Q: The target is a bacterial DUF4258 domain-containing protein.

Target sequence: MPYVLTAHAADAMEKRNIRREWLESVLVAPGRKSPDLVDSSLEHWLRIIPEHDNRVLRVIVNIQANPLRVVTLYFDRTVRGQL

Starting nanobody, numbered sequentially: EVQLLESGGGLVQAGDSLRLSCAASGRTFSIKMMGWFRQAPGKEREFVAAIRWRSGITYYADSVKGRFTISRDNAKNTVYLQMNSLKPEDTAIYYCAAAGFLVSNIDGLEDALDYWGQGTQVTVSS

Modelled complex:
């Protein structure tokens, strides 16, 4: 699936040491998708990352953009064990 | 890059008030949300309050509702935390934080924040 990173998302990946293969695994096979509560153009795509202690990577994407635009991403501790 | 600088911490008595400030500098046009967290000795860091930068919509932890007020001054790129009716339980290092993304999931806010200040100590004696 083609996608682009915003400048913010690229910075977030570097700052948080998020590997591109982890991001891409979420985009290929998200374990959960949910709409953003504020911005209807955005979705939250979540996946457990086995290679990183089964932490959940939350990727926020603009689904109205073509190609898909990754807005930001982070490991979300509040949903660990709930996927 | 955004830098955050807290000020206004100190030692006060129970029942007193204190106002914290957090000034943002650098690429401040990217800030969408700011907030305050605190960490008491031996405890996990916890959410205190947050404000959406443009709209001014605010969020509070239950433990501080009615006592603390978050506000912002967009012209000065500064967020404030007015803390009234302080209790010894409010003793903590208070951290300012900001995100370049509008975080809709307040429960997970801490992990979504992009920038953190160094913290300012607030001590409330009984």
């Amino acid at each position: 699936m083609p996608y682009v990173l915003t400048a913010h998302a690229a910075d977030a990946m570097e700052k948080r040491n998020i590997r591109r293969e982890w991001l891409e695994s979420v985009l290929v096979a998200p374990g959960r998708k949910s709409p953003d509560l504020v911005d209807s153009s955005l979705e939250h795509w979540l996946r457990i990352i086995p290679e990183h202690d089964n932490r959940v990577l939350r990727v926020i994407v603009n689904i109205q953009a073509n190609p898909l635009r990754v807005v930001t991403l982070y490991f979300d501790r509040t949903v660990r064990g709930q996927l | 890059e955004v830098q955050l600088l807290e000020s206004g911490g100190g030692l006060v008595q129970a029942g007193d008030s204190l106002r914290l400030s957090c000034a943002a500098s650098g690429r401040t046009f990217s800030i969408k949300m700011m907030g305050w967290f605190r960490q008491a000795p031996g405890k996990e860091r916890e959410f205190v309050a947050a404000i959406r930068w443009r709209s001014g919509i605010t969020y509070y932890a239950d433990s501080v509702k009615g006592r603390f007020t978050i506000s912002r001054d967009n012209a000065k790129n500064t967020v404030y935390l007015q803390m009234n009716s302080l209790k010894p339980e409010d003793t903590a290092i208070y951290y300012c934080a900001a995100a370049g993304f509008l975080v809709s999931n307040i429960d997970g806010l801490e992990d979504a924040l992009d920038y953190w200040g160094q913290g300012t100590q607030v001590t409330v004696s009984s």

A: All structures and binding outcomes here are computed, not measured.

Q: The binder's Ser104, in CDR3, hydrogen-bonds to the target's Asp36 and rests against Leu37 and Val38. Can I order S104N without worrying about losing binding?

A: No, predicted binding drops sharply, and no reliable pose emerges. The larger amide may not suit that target loop in this parent. Ser104 stays.

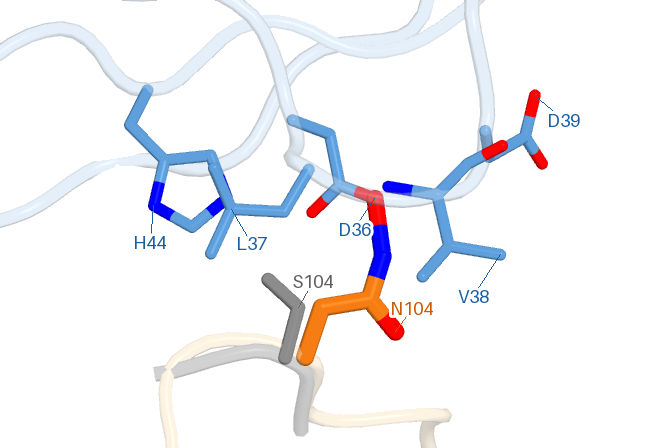
S104N near the target's Asp36, Leu37 and Val38, with the old side chain gray, the new one orange and target residues blue. The close-ups each come from a single predicted structure, whose polar contacts are dashed; the text follows the consensus of the predictions, so the two can differ.

Q: The binder's Glu110 forms a salt bridge with the target's Arg77. Would E110L be a step backward?

A: Yes, a large one in the prediction, with no dependable pose. Leucine cannot pair with arginine, so the missing charge is the likely cause.

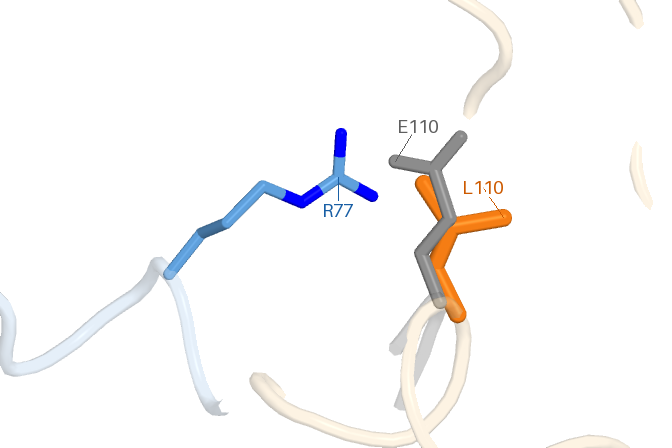
E110L beside the target's Arg77.

Q: The binder's Gly108 grazes the target's Thr78, and Leu113 makes a backbone hydrogen bond to the target's Arg16. Before I put G108E with L113A on the order sheet, does the pair hurt binding?

A: No, it is predicted to help, and this design becomes the parent. Glu108 forms a salt bridge with the target's Arg58 and a hydrogen bond to Tyr74, packing against both, though it sits near the like-charged Asp76. Ala113 keeps the backbone bond, while Ser104 loses its bond to the target's Asp36. The new charge pair plausibly helps, but neither mutation can be credited alone.

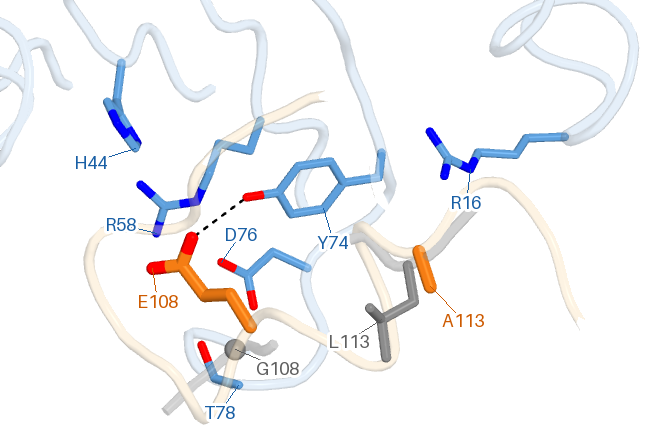
G108E and L113A with the target's Arg16, Arg58, Tyr74 and Asp76.

Q: The binder's Asp107 brushes the target's Thr78. Ala112 lies against the target's Tyr74 and bonds to Arg16 through its backbone. Which way, if any, would D107H with A112E move binding?

A: Steeply downward in the prediction, leaving no trustworthy pose. Glutamate may be too large or polar for alanine's place against the ring, but either mutation could be responsible.

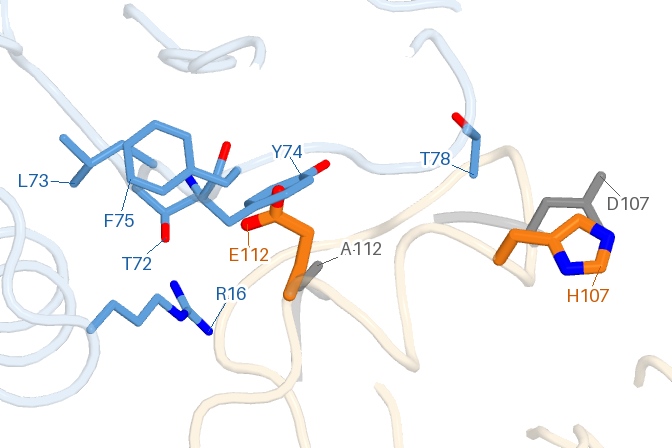
D107H and A112E laid onto the parent's pose, near the target's Arg16, Tyr74 and Thr78.

Q: The binder's Gly100 just reaches the target's His8, while Phe101 sits against the target's Leu42, Ile60 and Thr72. Can I safely order G100Y with F101K?

A: No, computed binding falls heavily, and the complex has no convincing arrangement. Lysine would put a charge on a largely nonpolar patch, and tyrosine adds bulk where there was no side chain. Their effects cannot be separated.

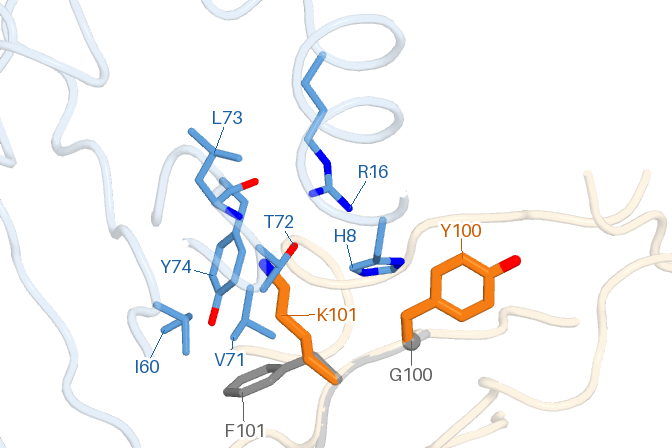
G100Y and F101K laid onto the parent's pose, near the target's His8, Ile60 and Thr72.

Q: The binder's Glu108 pairs with the target's Arg58, hydrogen-bonds to Tyr74 and packs against both. Would E108D be a step backward?

A: Yes, predicted binding worsens. Aspartate keeps the salt bridge and the Tyr74 contacts and remains near the target's Asp76, but no longer packs against Arg58. Glutamate's extra methylene probably gives a better fit, so it stays.

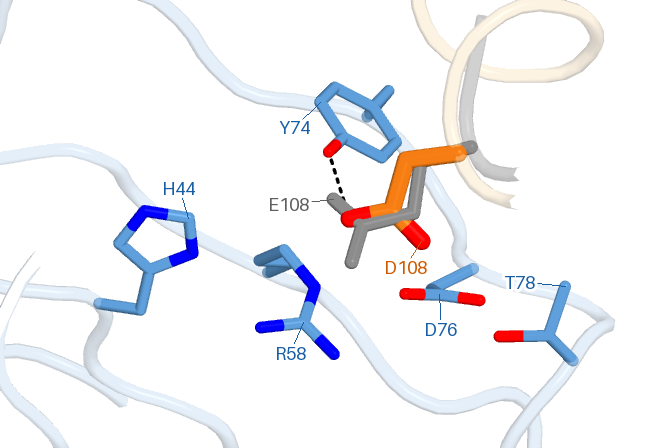
E108D with the target's Arg58, Tyr74 and Asp76.

Q: Before I list F101S, does replacing the binder's ring against the target's Leu42, Ile60 and Thr72 hurt binding?

A: Yes, modelled binding suffers badly, with no credible pose. Small, polar serine presumably leaves uncovered the strand surface that phenylalanine buries.

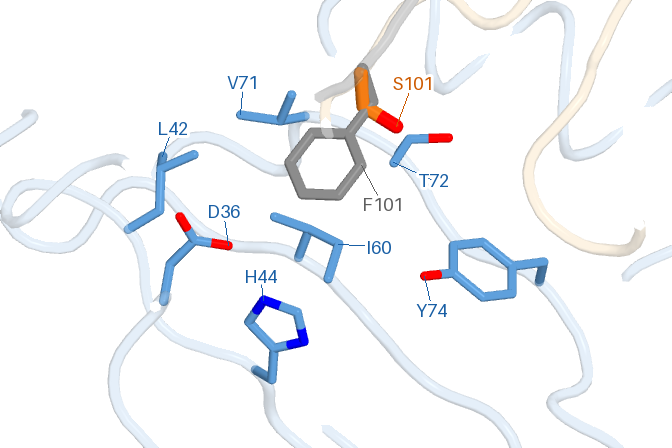
F101S laid onto the parent's pose, near the target's Leu42, Ile60 and Thr72.

Q: In what direction would E110D move binding, given the salt bridge from the binder's Glu110 to the target's Arg77?

A: None; predicted binding stays about level. Aspartate keeps the bridge. Elsewhere, the binder's Ser104 regains its bond to the target's Asp36, and the binder's Asp111 meets the target's Phe75. Considering the leucine result, charge seems to matter more than length here. The parent keeps Glu110.

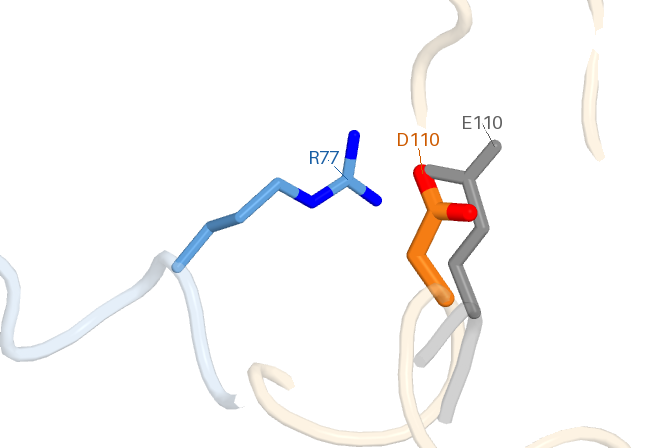
E110D beside the target's Arg77.

Q: The binder's Asp114 packs against and hydrogen-bonds to the target's His8, forms a salt bridge with Arg16 and makes a backbone bond to Lys15. The binder's Gly100 skims His8. Can I order G100A with D114I without losing binding?

A: No, binding is expected to drop. Ala100 packs against the target's His8, and Ile114 against His8, Asp11, Ala12 and Lys15, but aspartate's polar bonds vanish. The binder's Glu108 also lets go of the target's Arg58. New salt bridges, from the binder's Glu1 and Arg27 to the target's Lys15 and Asp11 respectively, apparently fail to compensate. Neither mutation is isolated.

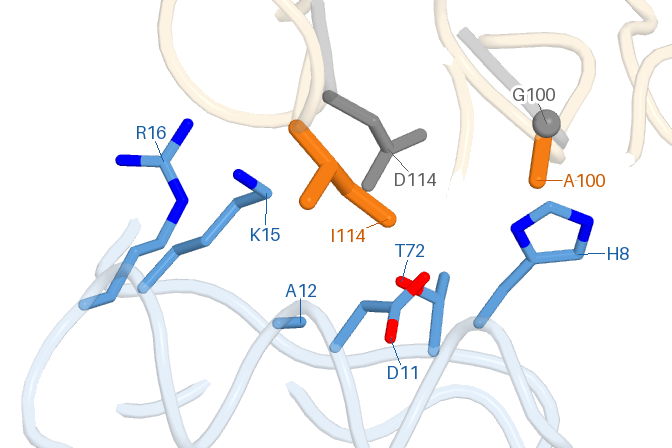
G100A and D114I with the target's His8, Asp11, Ala12, Lys15 and Arg16.

Q: The binder's Ser104 touches the target's Leu37. Asp111 lies against the target's Tyr74 and Arg77, near Asp76, and holds Arg77 by both its charge and its backbone. Would S104E with D111E be a step backward?

A: Yes, a big predicted setback, without a reliable pose. Lengthening residue 111 could disturb its fit, or Glu104 could be repelled by the target's Asp36. Which matters more is unresolved.

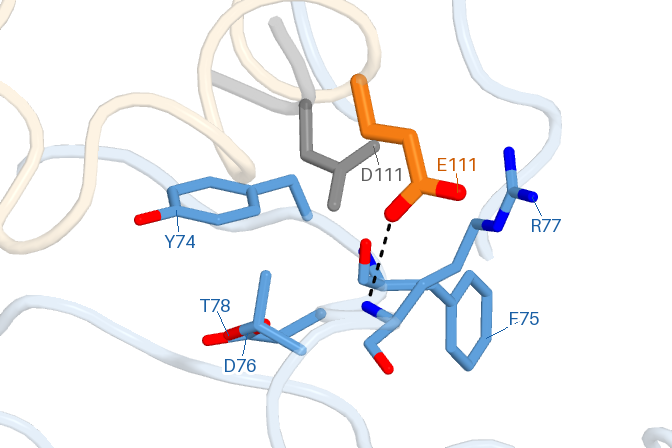
D111E near the target's Tyr74, Asp76 and Arg77.

Q: Before I add D114F to the order, does replacing the binder's aspartate at the target's His8, Lys15 and Arg16 hurt binding?

A: Yes, predicted binding suffers greatly. The ring contacts the target's His8, Asp11, Ala12, Lys15 and Arg16, and the backbone bond to Lys15 survives. However, the His8 hydrogen bond and Arg16 salt bridge are gone. Broader packing seems a poor substitute for an acid on this basic, helical surface.

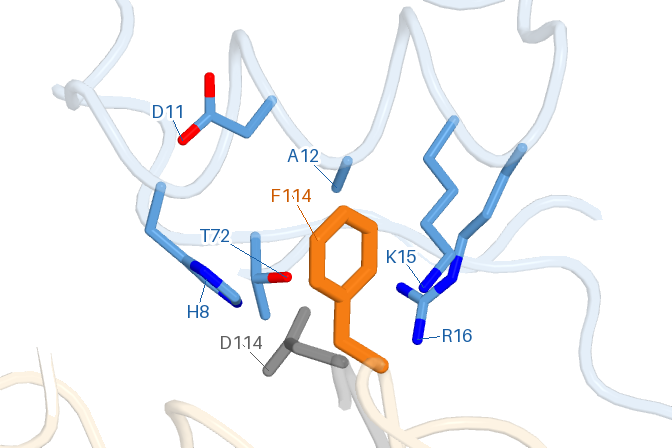
D114F with the target's His8, Asp11, Ala12, Lys15 and Arg16.

Q: Which way would D114Y move binding, starting from that same aspartate and its bonds to the target's His8, Lys15 and Arg16?

A: Far downward in the prediction, with no settled pose. Tyrosine can hydrogen-bond, but it is bulky and uncharged, so it probably cannot take over the pairing with Arg16. Asp114 stays.

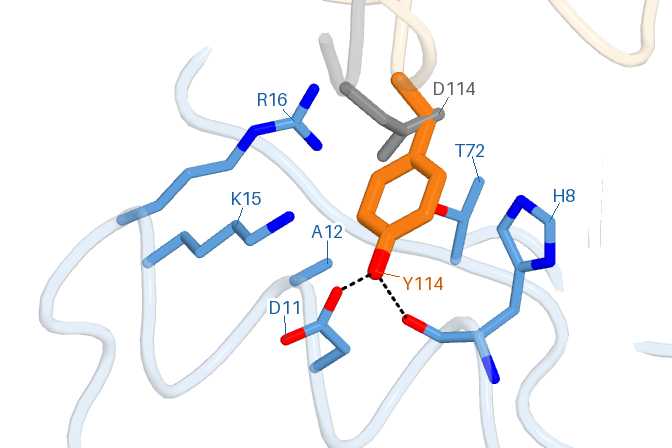
D114Y near the target's His8, Lys15 and Arg16.

Q: The binder's Phe101 covers the target's Leu42, Ile60 and Thr72, and Asp107 lightly contacts the target's Thr78. Can I order F101I with D107T without worry?

A: No, computed binding drops steeply, and no dependable pose is found. Branched isoleucine may not fill the space of a flat ring, although losing the charge at 107 could also contribute.

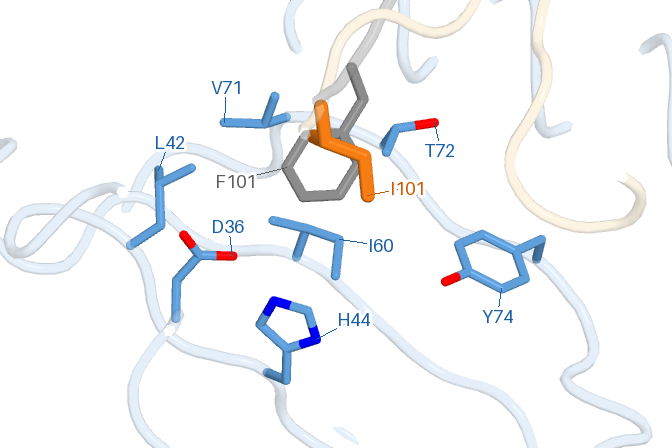
F101I near the target's Leu42, Ile60 and Thr72.

Q: The parent now carries G108E and L113A, and its Ser104 rests against the target's Leu37. Would S104N be a step backward here?

A: No, a predicted step forward, and it is carried into the parent. Asn104 hydrogen-bonds to the target's backbone at Pro35 and Leu37 and packs against Leu37 and His44. The binder's Asp111 also gains contact with the target's Phe75, while Glu108 packs less against the target's Arg58.

An amide suits exposed backbone because it both donates and accepts hydrogen bonds. The same mutation fared badly in the starting design, so the intervening changes may have repositioned CDR3. Serine had also already lost its Asp36 bond, leaving less to give up.

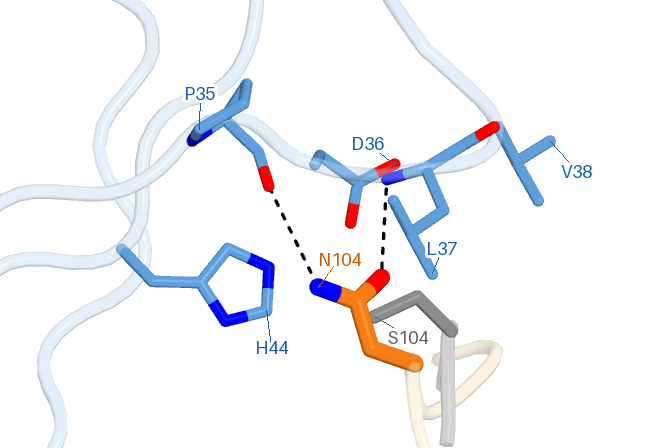
S104N with the target's Pro35, Leu37 and His44.

Q: The binder's Phe101 now lies against the target's His44, Ile60 and Thr72. Before I order F101Y, does it hurt binding?

A: Yes, modelled binding suffers severely. Tyrosine keeps that packing and even adds hydrogen bonds to the target's Asp36 and His44, so the contacts do not explain the loss. Burying the hydroxyl may cost more than those bonds return. Phe101 stays.

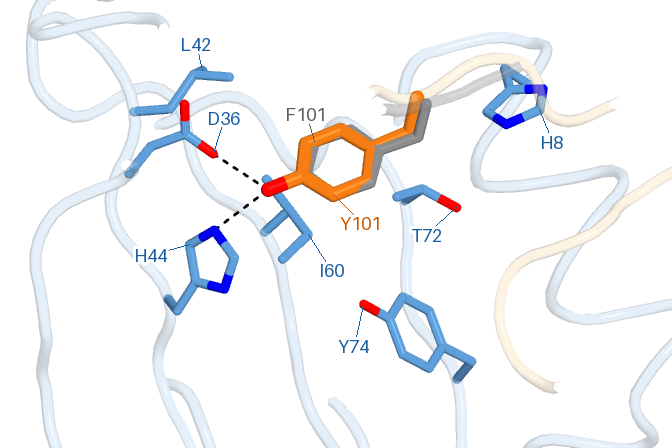
F101Y with the target's Asp36, His44, Ile60 and Thr72.

Q: The binder's Val103 makes only glancing contact with the target's Tyr74. In what direction would V103P move binding?

A: Upward in the prediction, so Pro103 joins the parent. Proline hardly touches Tyr74 either, but the binder's Phe101 now packs against that ring, and the binder's Glu108 against the target's Asp76. Proline restricts the backbone and may hold CDR3 in a favorable shape.

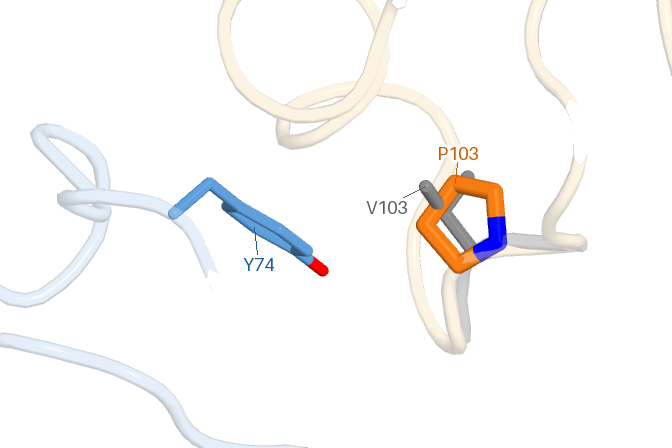
V103P beside the target's Tyr74.

Q: The binder's Tyr115 only brushes the target's Lys15. Can I order Y115I without losing binding?

A: Yes, predicted binding holds about steady. Isoleucine is equally peripheral, though the binder's Asp114 loses its backbone bond to Lys15. This side chain seems to contribute little, and the parent keeps Tyr115.

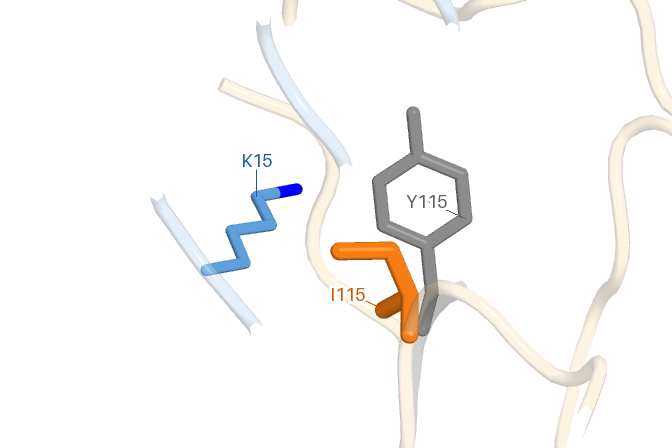
Y115I beside the target's Lys15.

Q: Which design comes out best overall?

A: The one carrying V103P, S104N, G108E and L113A. It is predicted to bind far better than the starting nanobody, with a confidently modelled interface.

Final sequence: EVQLLESGGGLVQAGDSLRLSCAASGRTFSIKMMGWFRQAPGKEREFVAAIRWRSGITYYADSVKGRFTISRDNAKNTVYLQMNSLKPEDTAIYYCAAAGFLPNNIDELEDAADYWGQGTQVTVSS

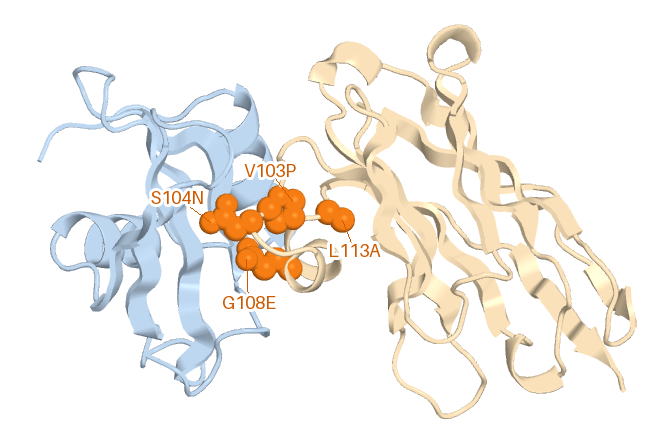
The final complex, with the target pale blue, the binder pale orange and side chains that differ from the start as orange spheres.

Q: What does this target want from a binder?

A: The predictions favor a CDR3 that combines an aromatic anchor with acids facing the target's arginines. The anchor is Phe101, against the target's His44, Ile60, Thr72 and Tyr74. Among the binder's acids, Glu108 meets Arg58 and does better than aspartate, either acid at 110 serves Arg77, Asp111 also holds Arg77, and Asp114 engages His8 and Arg16.

Alanines at binder positions 112 and 113 reach the target's Arg16 through their backbones. Asn104 suits the target's loop backbone at Pro35 and Leu37, though its benefit appears only with G108E and L113A present. Proline is favored at 103, probably for loop shape, and position 115 tolerates isoleucine.

The predictions argue against trading the acids at 110 or 114 for hydrophobic or aromatic side chains, and against replacing Phe101, even with tyrosine. Mutations at 100, 107, 111 and 112 lose ground only in pairs, so their individual costs remain uncertain.